# Substitutions in a nanobody against an FMN-binding protein

A binder for this site has to cover nonpolar side chains while satisfying the charges and exposed backbone groups that lie among them. Burying a greasy patch is generally favorable, but burying a polar group without a partner is costly. The target is a pyridoxamine 5'-phosphate oxidase-related FMN-binding protein from Verrucomicrobiota, possibly a single domain of it, and the binder is a 113-residue nanobody. All structures and outcomes here come from computed models of the complex, and none is measured.

Target: MISIPDSFWEAFSQLKGPCILSTTDADGTPNSIYVGVLKRVGDQIVIVDSAFSKTRENLLRGSTCSFLFITEQFAAYQAKCTADYVEDDASIAAVQEWTPVTYSPKAVLKLNIQCIYTGATKIA

Starting nanobody: DVQLQASGGGSVQAGGSLRLSCVASQNISRFQYLGWYRQVPGSQRERVALIISFFTEYAGSVEGRFTISRDNAKNSIYLQMNNLKPEDSAVYYCRADDDGVYWGQGTQVTVSS

Structure prediction before any mutation:
């Protein structure tokens, strides 16, 4: 369990546009999607799965993740994560409170941050 | 220990307008989720408007009449309510989420026929 710097959460609060979530296929090939219905919960980033496809297959297989965003000031951040990917009714109900009605949550992805980069620099 | 202070409620005739304000004790840019909710006594609190990331969404009953907005410089969240109807009468609450979930104290809106 790492200590996540306040500077990371400050940058996260200033994210601009959709974020990128990357997983790996069984053969190691990367798969990337845009994600936007997400927020911080404690030291996790929680992402609503409404329409994942290959990413869902990868998460069910236990893929690790990379989470990439850019700030209003064009600073790029990457968190490398393990994932808790859960489909229980209680977890889905919890995210529905902050999920737009046009999204139909099928699962909840909880990212456990293992290391953080800004550009080429590791900061945690 | 984030504080949200809601104001701007009052009494108005049907067809009128009100603008609700919610002032945060912290910089509102830190919040990933902003919302306005309303509650009539004896009912559950219902969401009427939200902002999350770049998404904005409204309840169907208020779409086209209500607008949620934010002003980071004033640490404020707004709900502009136009063409008010008696069924819009309720206590309105603002909500903001970061790591935690924070609620304003509520402001009463009363719309008379």
């Amino acid at each position: 369990m790492i200590s996540i710097p306040d500077s990371f959460w400050e940058a996260f609060s200033q994210l601009k546009g959709p974020c990128i979530l990357s997983t790996t296929d069984a053969d190691g090939t990367p798969n990337s999607i845009y994600v936007g219905v997400l927020k911080r919960v404690g030291d996790q980033i929680v992402i609503v799965d409404s329409a994942f496809s290959k990413t869902r297959e990868n998460l069910l297989r236990g893929s690790t993740c990379s989470f990439l965003f850019i700030t209003e000031q064009f600073a790029a951040y990457q968190a490398k994560c393990t994932a808790d990917y859960v489909e229980d009714d209680a977890s889905i109900a919890a995210v529905q409170e902050w999920t737009p009605v046009t999204y139909s949550p099928k699962a909840v992805l909880k990212l456990n941050i293992q290391c953080i980069y800004t550009g080429a620099t590791k900061i945690a | 220990d984030v504080q949200l202070q809601a104001s701007g409620g009052g009494s108005v005739q049907a067809g009128g307008s009100l603008r609700l304000s919610c002032v945060a004790s912290q910089n509102i840019s830190r919040f990933q989720y902003l919302g306005w909710y309303r509650q009539v006594p004896g009912s559950q609190r219902e969401r009427v408007a939200l902002i999350i990331s770049f998404f904005t969404e409204y309840a169907g009953s208020v779409e086209g009449r209500f607008t949620i907005s934010r002003d980071n410089a004033k640490n404020s969240i707004y709900l502009q309510m136009n063409n008010l109807k008696p069924e819009d009468s309720a206590v309105y609450y603002c909500r903001a989420d970061d790591d935690g979930v924070y609620w304003g104290q509520g402001t009463q809106v009363t719309v008379s026929s």

Residues are numbered sequentially along each chain, without an antibody numbering scheme. In the starting model, the nanobody's CDR1 loop touches target F12, K39 and W98. CDR2 spreads over the target loops around P18, G36 and P100, while charged CDR3 residues meet target K39, R40 and E97. Framework residues Y37 and R47 add hydrogen bonds to the target backbone. Every substitution is in the nanobody, and each mutant is made from and compared with the best design so far, called the parent.

1. Changing Y to F at position 33, in CDR1, leaves the score about level with the parent's. The tyrosine rests against target W98, and phenylalanine keeps the ring while dropping the hydroxyl. The level score suggests that the hydroxyl contributes little, although the mutant's placement is too uncertain to confirm that the ring contact survives. The starting design remains the parent.

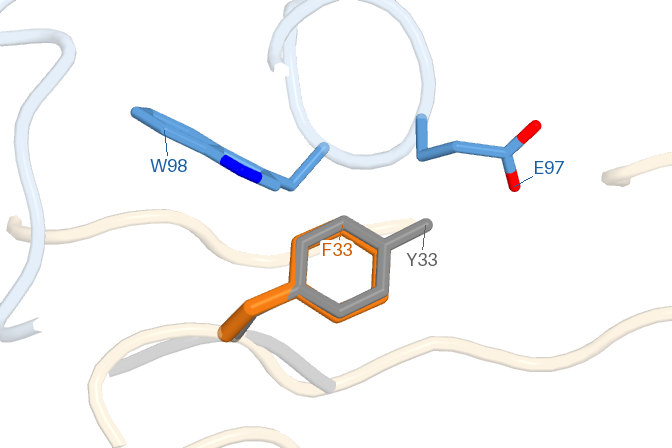
Y to F at position 33 near target E97 and W98, with the old side chain in gray, the new one in orange and target residues in blue. In every panel, a dashed line is a polar contact in that particular model; the description keeps to bonds found in a majority of the models.

2. With S to H at position 53, in CDR2, the modelled interaction gets stronger. Serine makes a hydrogen bond to the backbone of target G36. Histidine bonds to the backbone of target L38 instead and also lies against L15 and L38. Its ring probably suits this spot because it can cover leucine side chains and still offer a polar partner to the backbone. The gain comes despite the loss of a backbone hydrogen bond from nanobody D98 to target K39. This mutant becomes the parent.

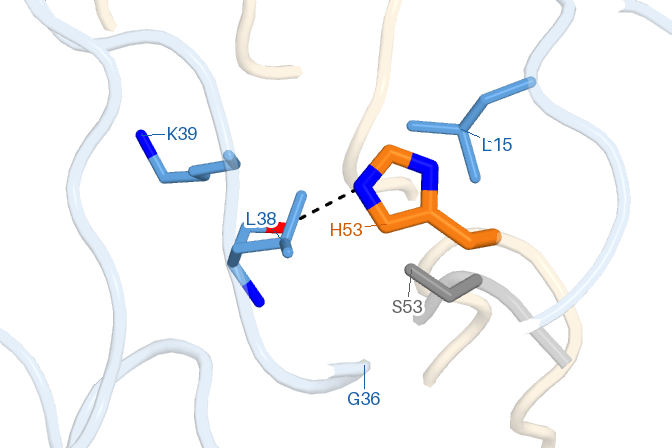
S to H at position 53, with target L15, G36, L38 and K39.

3. The mutant with D to G at position 99, in CDR3, scores far below the parent and is discarded. The aspartate lies against target R40 and G42 and forms a backbone-to-backbone hydrogen bond with G42. Glycine could in principle keep that bond, but it removes a negative charge near the arginine and makes the loop more flexible. Either effect may matter, and the mutant gives no reliable complex in which to tell them apart.

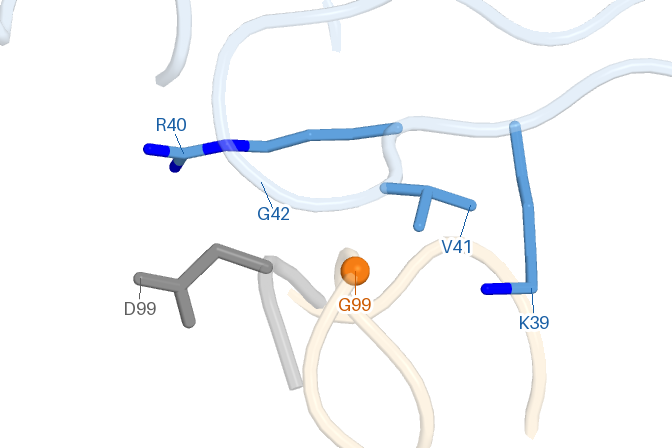
D to G at position 99, overlaid on the parent's pose, with target K39, R40, V41 and G42.

4. F to Y at position 54, in CDR2, makes no appreciable difference to the score. Phenylalanine covers target G17, P18 and G36, where glycine and proline offer a natural seat for a flat ring. Tyrosine keeps G17 and P18, loses G36 and finds no hydrogen bond to the target for its hydroxyl. Either ring appears acceptable, and the parent keeps F54.

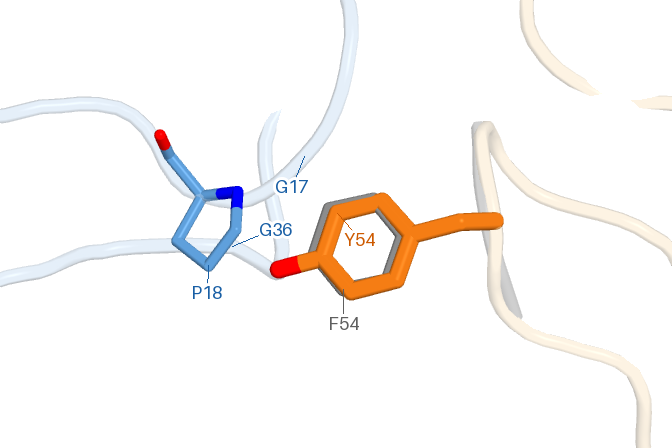
F to Y at position 54, with target G17, P18 and G36.

5. When L to W at position 50 and E to S at position 57, both in CDR2, are combined with D to Y at position 97 in CDR3, the modelled interaction gets much weaker. In the parent, nanobody L50 and E57 both touch target P100, and E57 also contacts V101 and hydrogen-bonds to its backbone. Nanobody D97 forms a salt bridge with target K39. Tryptophan may crowd the proline, serine has less reach, and tyrosine lacks the charge for a salt bridge. The mutant cannot be placed with confidence, the loss cannot be assigned to one substitution, and none is kept.

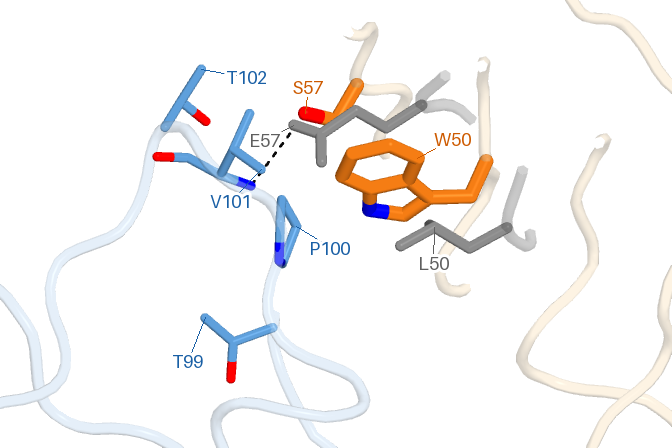
E to S at position 57 and L to W at position 50, with target T99, P100, V101 and T102.

6. The next mutant carries Q to F at position 32 in CDR1, with I to V at position 52 and H to S at position 53 in CDR2, and it scores far below the parent. Nanobody Q32 touches target F12 and hydrogen-bonds to the R40 backbone, a bond that a phenylalanine side chain cannot make. Valine shortens a side chain that meets target W98 and P100, and serine undoes the histidine that helped in mutant 2. Each could contribute, but the new contacts are unresolved. The parent is unchanged.

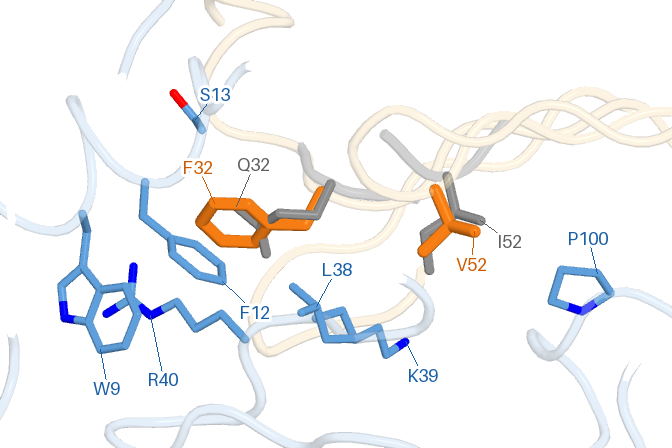
Q to F at position 32 and I to V at position 52, with target residues including F12, K39, R40 and P100.

7. After D to E at position 98, in CDR3, the modelled interaction is much weaker. The parent's aspartate only grazes target K39 and R40, and glutamate has the same charge on a side chain one carbon longer. These light contacts do not explain so large a loss, and no dependable pose emerges for the mutant. D98 stays.

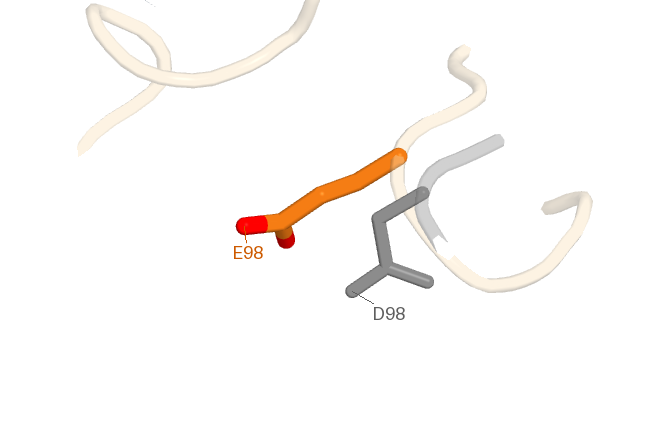
D to E at position 98, with no target residue close enough to be drawn.

8. D to N at position 98 also scores far below the parent, again without a trustworthy placement. Asparagine keeps roughly the size of aspartate but removes its charge near target K39 and R40. Together with mutant 7, this suggests that neither size nor charge is sufficient alone. Aspartate may help to shape CDR3, though the contacts do not establish that role. It is retained.

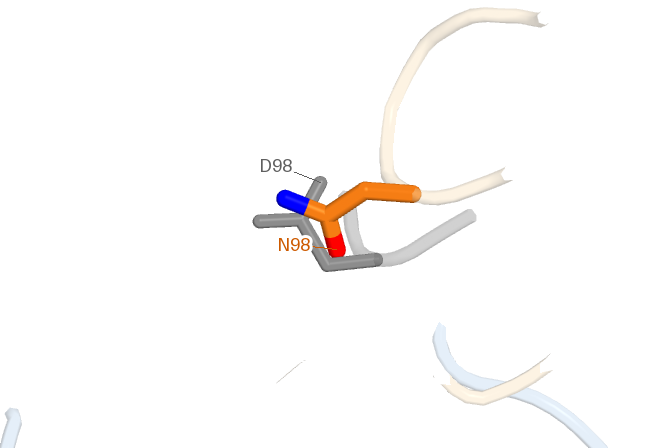
D to N at position 98, with no target residue close enough to be drawn.

9. Combining Y to F at position 33 with two CDR3 substitutions, R to N at position 95 and D to Y at position 98, makes the modelled interaction much weaker. Asparagine cannot reproduce the salt bridge from nanobody R95 to target E97, and tyrosine replaces an aspartate already seen to be sensitive. Since F33 alone leaves the score level, the CDR3 pair is the likelier cause. The mutant's binding mode is uncertain, and it is set aside.

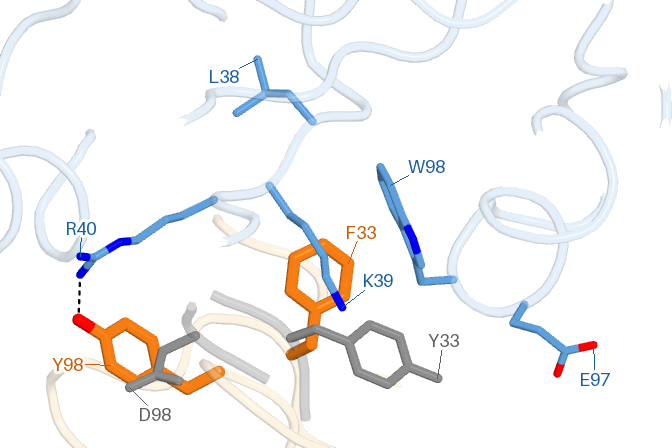
Y to F at position 33 and D to Y at position 98, with target L38, K39, R40, E97 and W98.

10. The mutant with F to M at position 55, in CDR2, scores about the same as the parent. Phenylalanine lies against target G36, V37, P100 and Y103, and methionine keeps all of these except P100. A flexible nonpolar chain apparently serves this largely hydrophobic patch about as well as a ring. With no clear gain, the parent keeps F55.

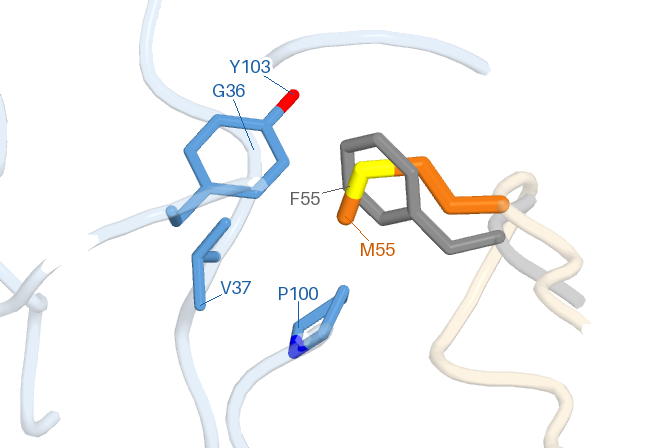
F to M at position 55, with target G36, V37, P100 and Y103.

11. S to D at position 29 in CDR1, together with L to F at position 50 and I to Y at position 52 in CDR2, puts the score far below the parent's. The backbone of nanobody S29 hydrogen-bonds to target S13, while L50 meets P100 and I52 meets both W98 and P100. Two aromatic rings may be too bulky where these aliphatic side chains fit. However, the model does not settle on a position for the mutant, and an effect of the added charge cannot be excluded. Nothing is carried forward.

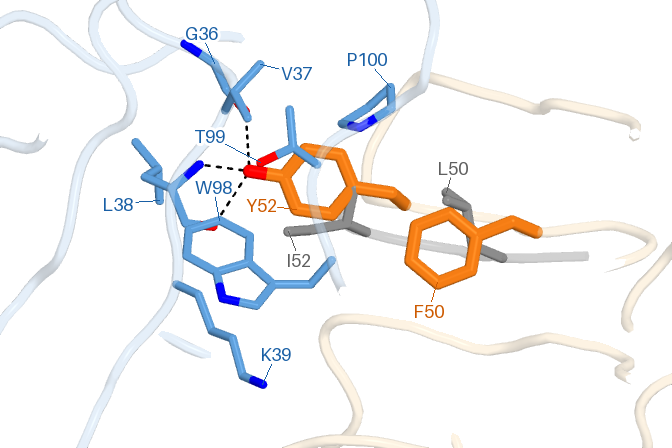
I to Y at position 52 and L to F at position 50, with target residues including V37, W98, T99 and P100.

12. With L to I at position 50, F to H at position 55 and R to G at position 95, the modelled interaction gets much weaker. In CDR2, isoleucine changes the branching next to target P100, and histidine brings polarity to the patch around V37 and Y103. In CDR3, glycine removes the partner of target E97. The individual effects are not separable, and the new contacts cannot be read reliably. The parent stands.

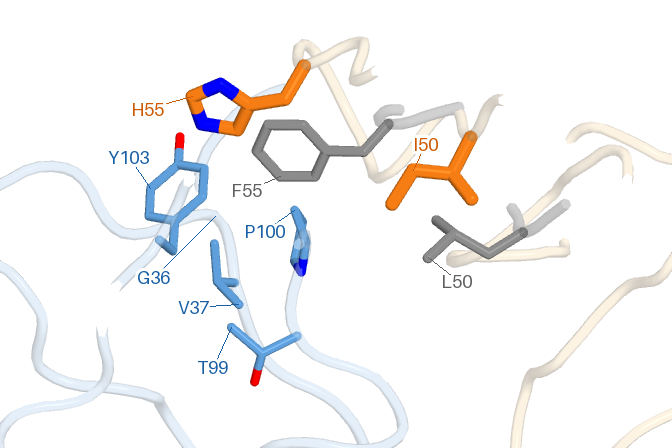
F to H at position 55 and L to I at position 50, with target G36, V37, T99, P100 and Y103.

13. Y to G at position 33 scores below the parent and is not kept. Glycine removes the whole side chain that rests against target W98, and the resulting pose is doubtful. Because phenylalanine is tolerated here, the loss probably reflects the missing ring, perhaps along with a looser CDR1.

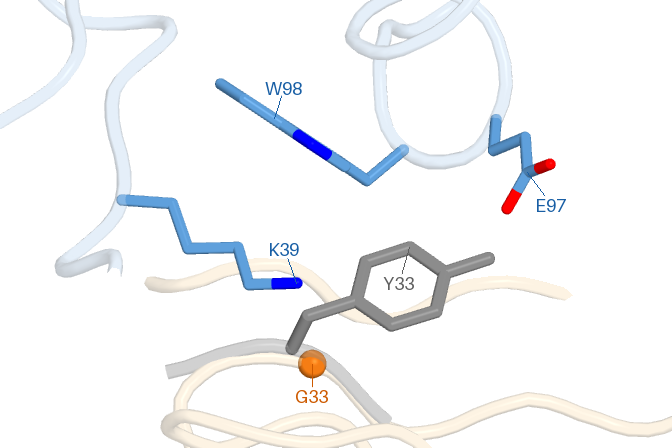
Y to G at position 33, with target K39, E97 and W98.

14. For T to I at position 56, in CDR2, the modelled interaction is essentially unchanged. Neither side chain makes a consistent contact with the target, so the added hydrophobic surface has nothing evident to cover. A hydrogen bond appears elsewhere, from nanobody Y33 to the backbone of target E97, without a clear benefit. T56 remains.

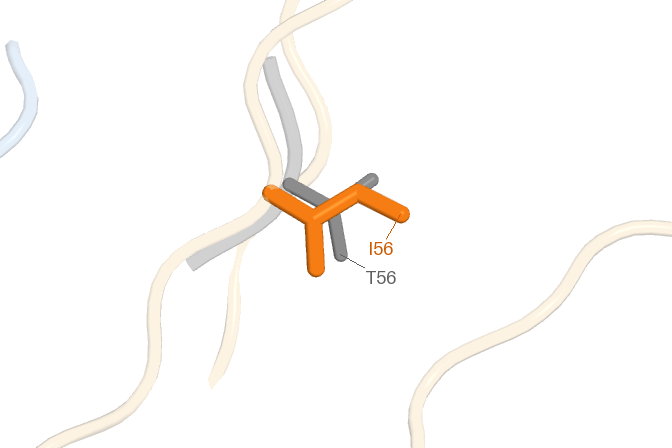
T to I at position 56, with no target residue close enough to be drawn.

15. The modelled interaction gets weaker with I to M at position 52. Isoleucine sits against target W98 and P100. Methionine is also nonpolar, but it is longer, unbranched and more flexible, so it may fit this space less well. That reading is tentative because the mutant's position on the target is poorly defined. The substitution is dropped.

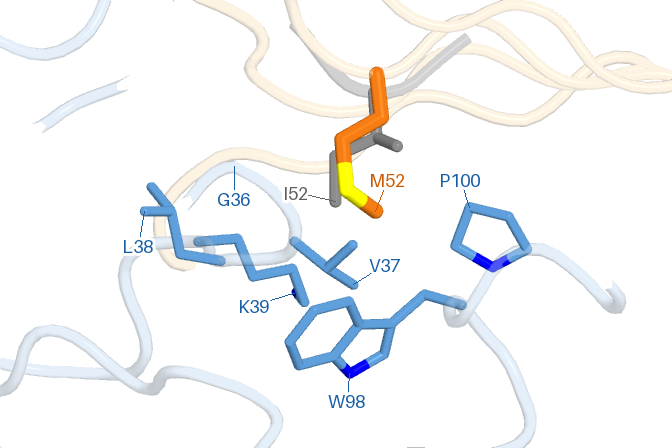
I to M at position 52, with target residues including V37, W98 and P100.

16. Q to E at position 32 lifts the score above the parent's. Glutamate preserves the contact with target F12 and the hydrogen bond to the R40 backbone, and it now also lies against K39 and R40. A negative charge of nearly the same shape plausibly complements these basic residues, although no salt bridge is seen. In CDR3, nanobody D98 regains its backbone hydrogen bond to target K39, and D99 gains a hydrogen bond to the G42 backbone. This mutant becomes the parent.

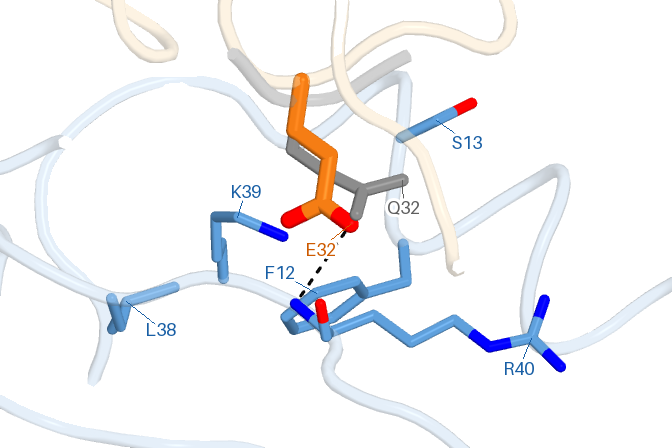
Q to E at position 32, with target F12, S13, L38, K39 and R40.

17. With Y to F at position 33, I to L at position 52 and F to I at position 55, the modelled interaction gets stronger. Nanobody F33 keeps the contact with target W98. L52 also keeps W98, but exchanges P100 for V37. I55 only brushes target G36, V37, P100 and Y103, which the phenylalanine covers more closely. The nonpolar side chains may fit better as a group, but the contacts do not clearly explain the gain, and no single substitution can be credited. All three are carried forward.

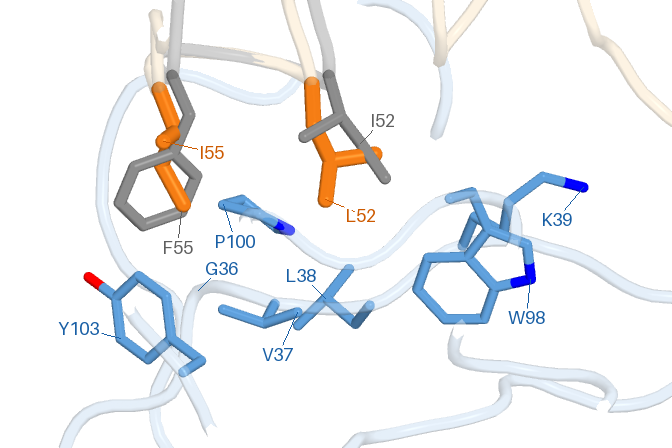
I to L at position 52 and F to I at position 55, with target residues including V37, W98, P100 and Y103.

Mutant 17 is the best design overall. It differs from the start by Q to E at position 32, Y to F at 33, I to L at 52, S to H at 53 and F to I at 55. It scores far above the starting nanobody, and its interface is predicted with confidence.

Final nanobody: DVQLQASGGGSVQAGGSLRLSCVASQNISRFEFLGWYRQVPGSQRERVALILHFITEYAGSVEGRFTISRDNAKNSIYLQMNNLKPEDSAVYYCRADDDGVYWGQGTQVTVSS

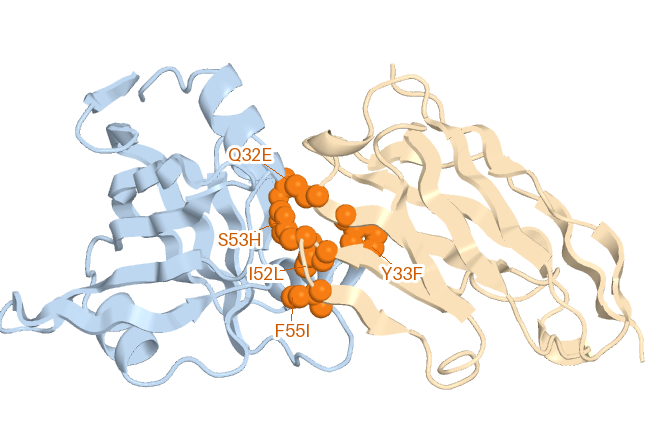
The whole final complex, with the target in pale blue, the nanobody in pale orange and the side chains that differ from the start as orange spheres.

Along the target strand bearing K39 and R40, the predictions favor acidic partners: glutamate at nanobody position 32 and aspartates at 97, 98 and 99, with D97 supplying the salt bridge. Beside target L15 and L38, they favor histidine at position 53, which combines nonpolar contact with a hydrogen bond to the backbone.

On the nonpolar surface, the predictions favor an aromatic ring at position 33 against target W98, another at 54 over G17 and P18, and branched aliphatic residues at 50 and 52 against P100, V37 and W98. Position 55 accepts several hydrophobic side chains, and changing 56 has little effect. Nanobody R47 and E57 hydrogen-bond to the target backbone between E97 and T102 in the final model, although neither is tested alone.

The substitutions to avoid on this evidence are glycine at 33 or 99, methionine at 52, and even conservative replacements of D98. Large rings at 50 and 52 and the loss of R95, D97 or E57 also warrant caution, though they appear only in combined mutants, and the R95 salt bridge is not among the final model's contacts.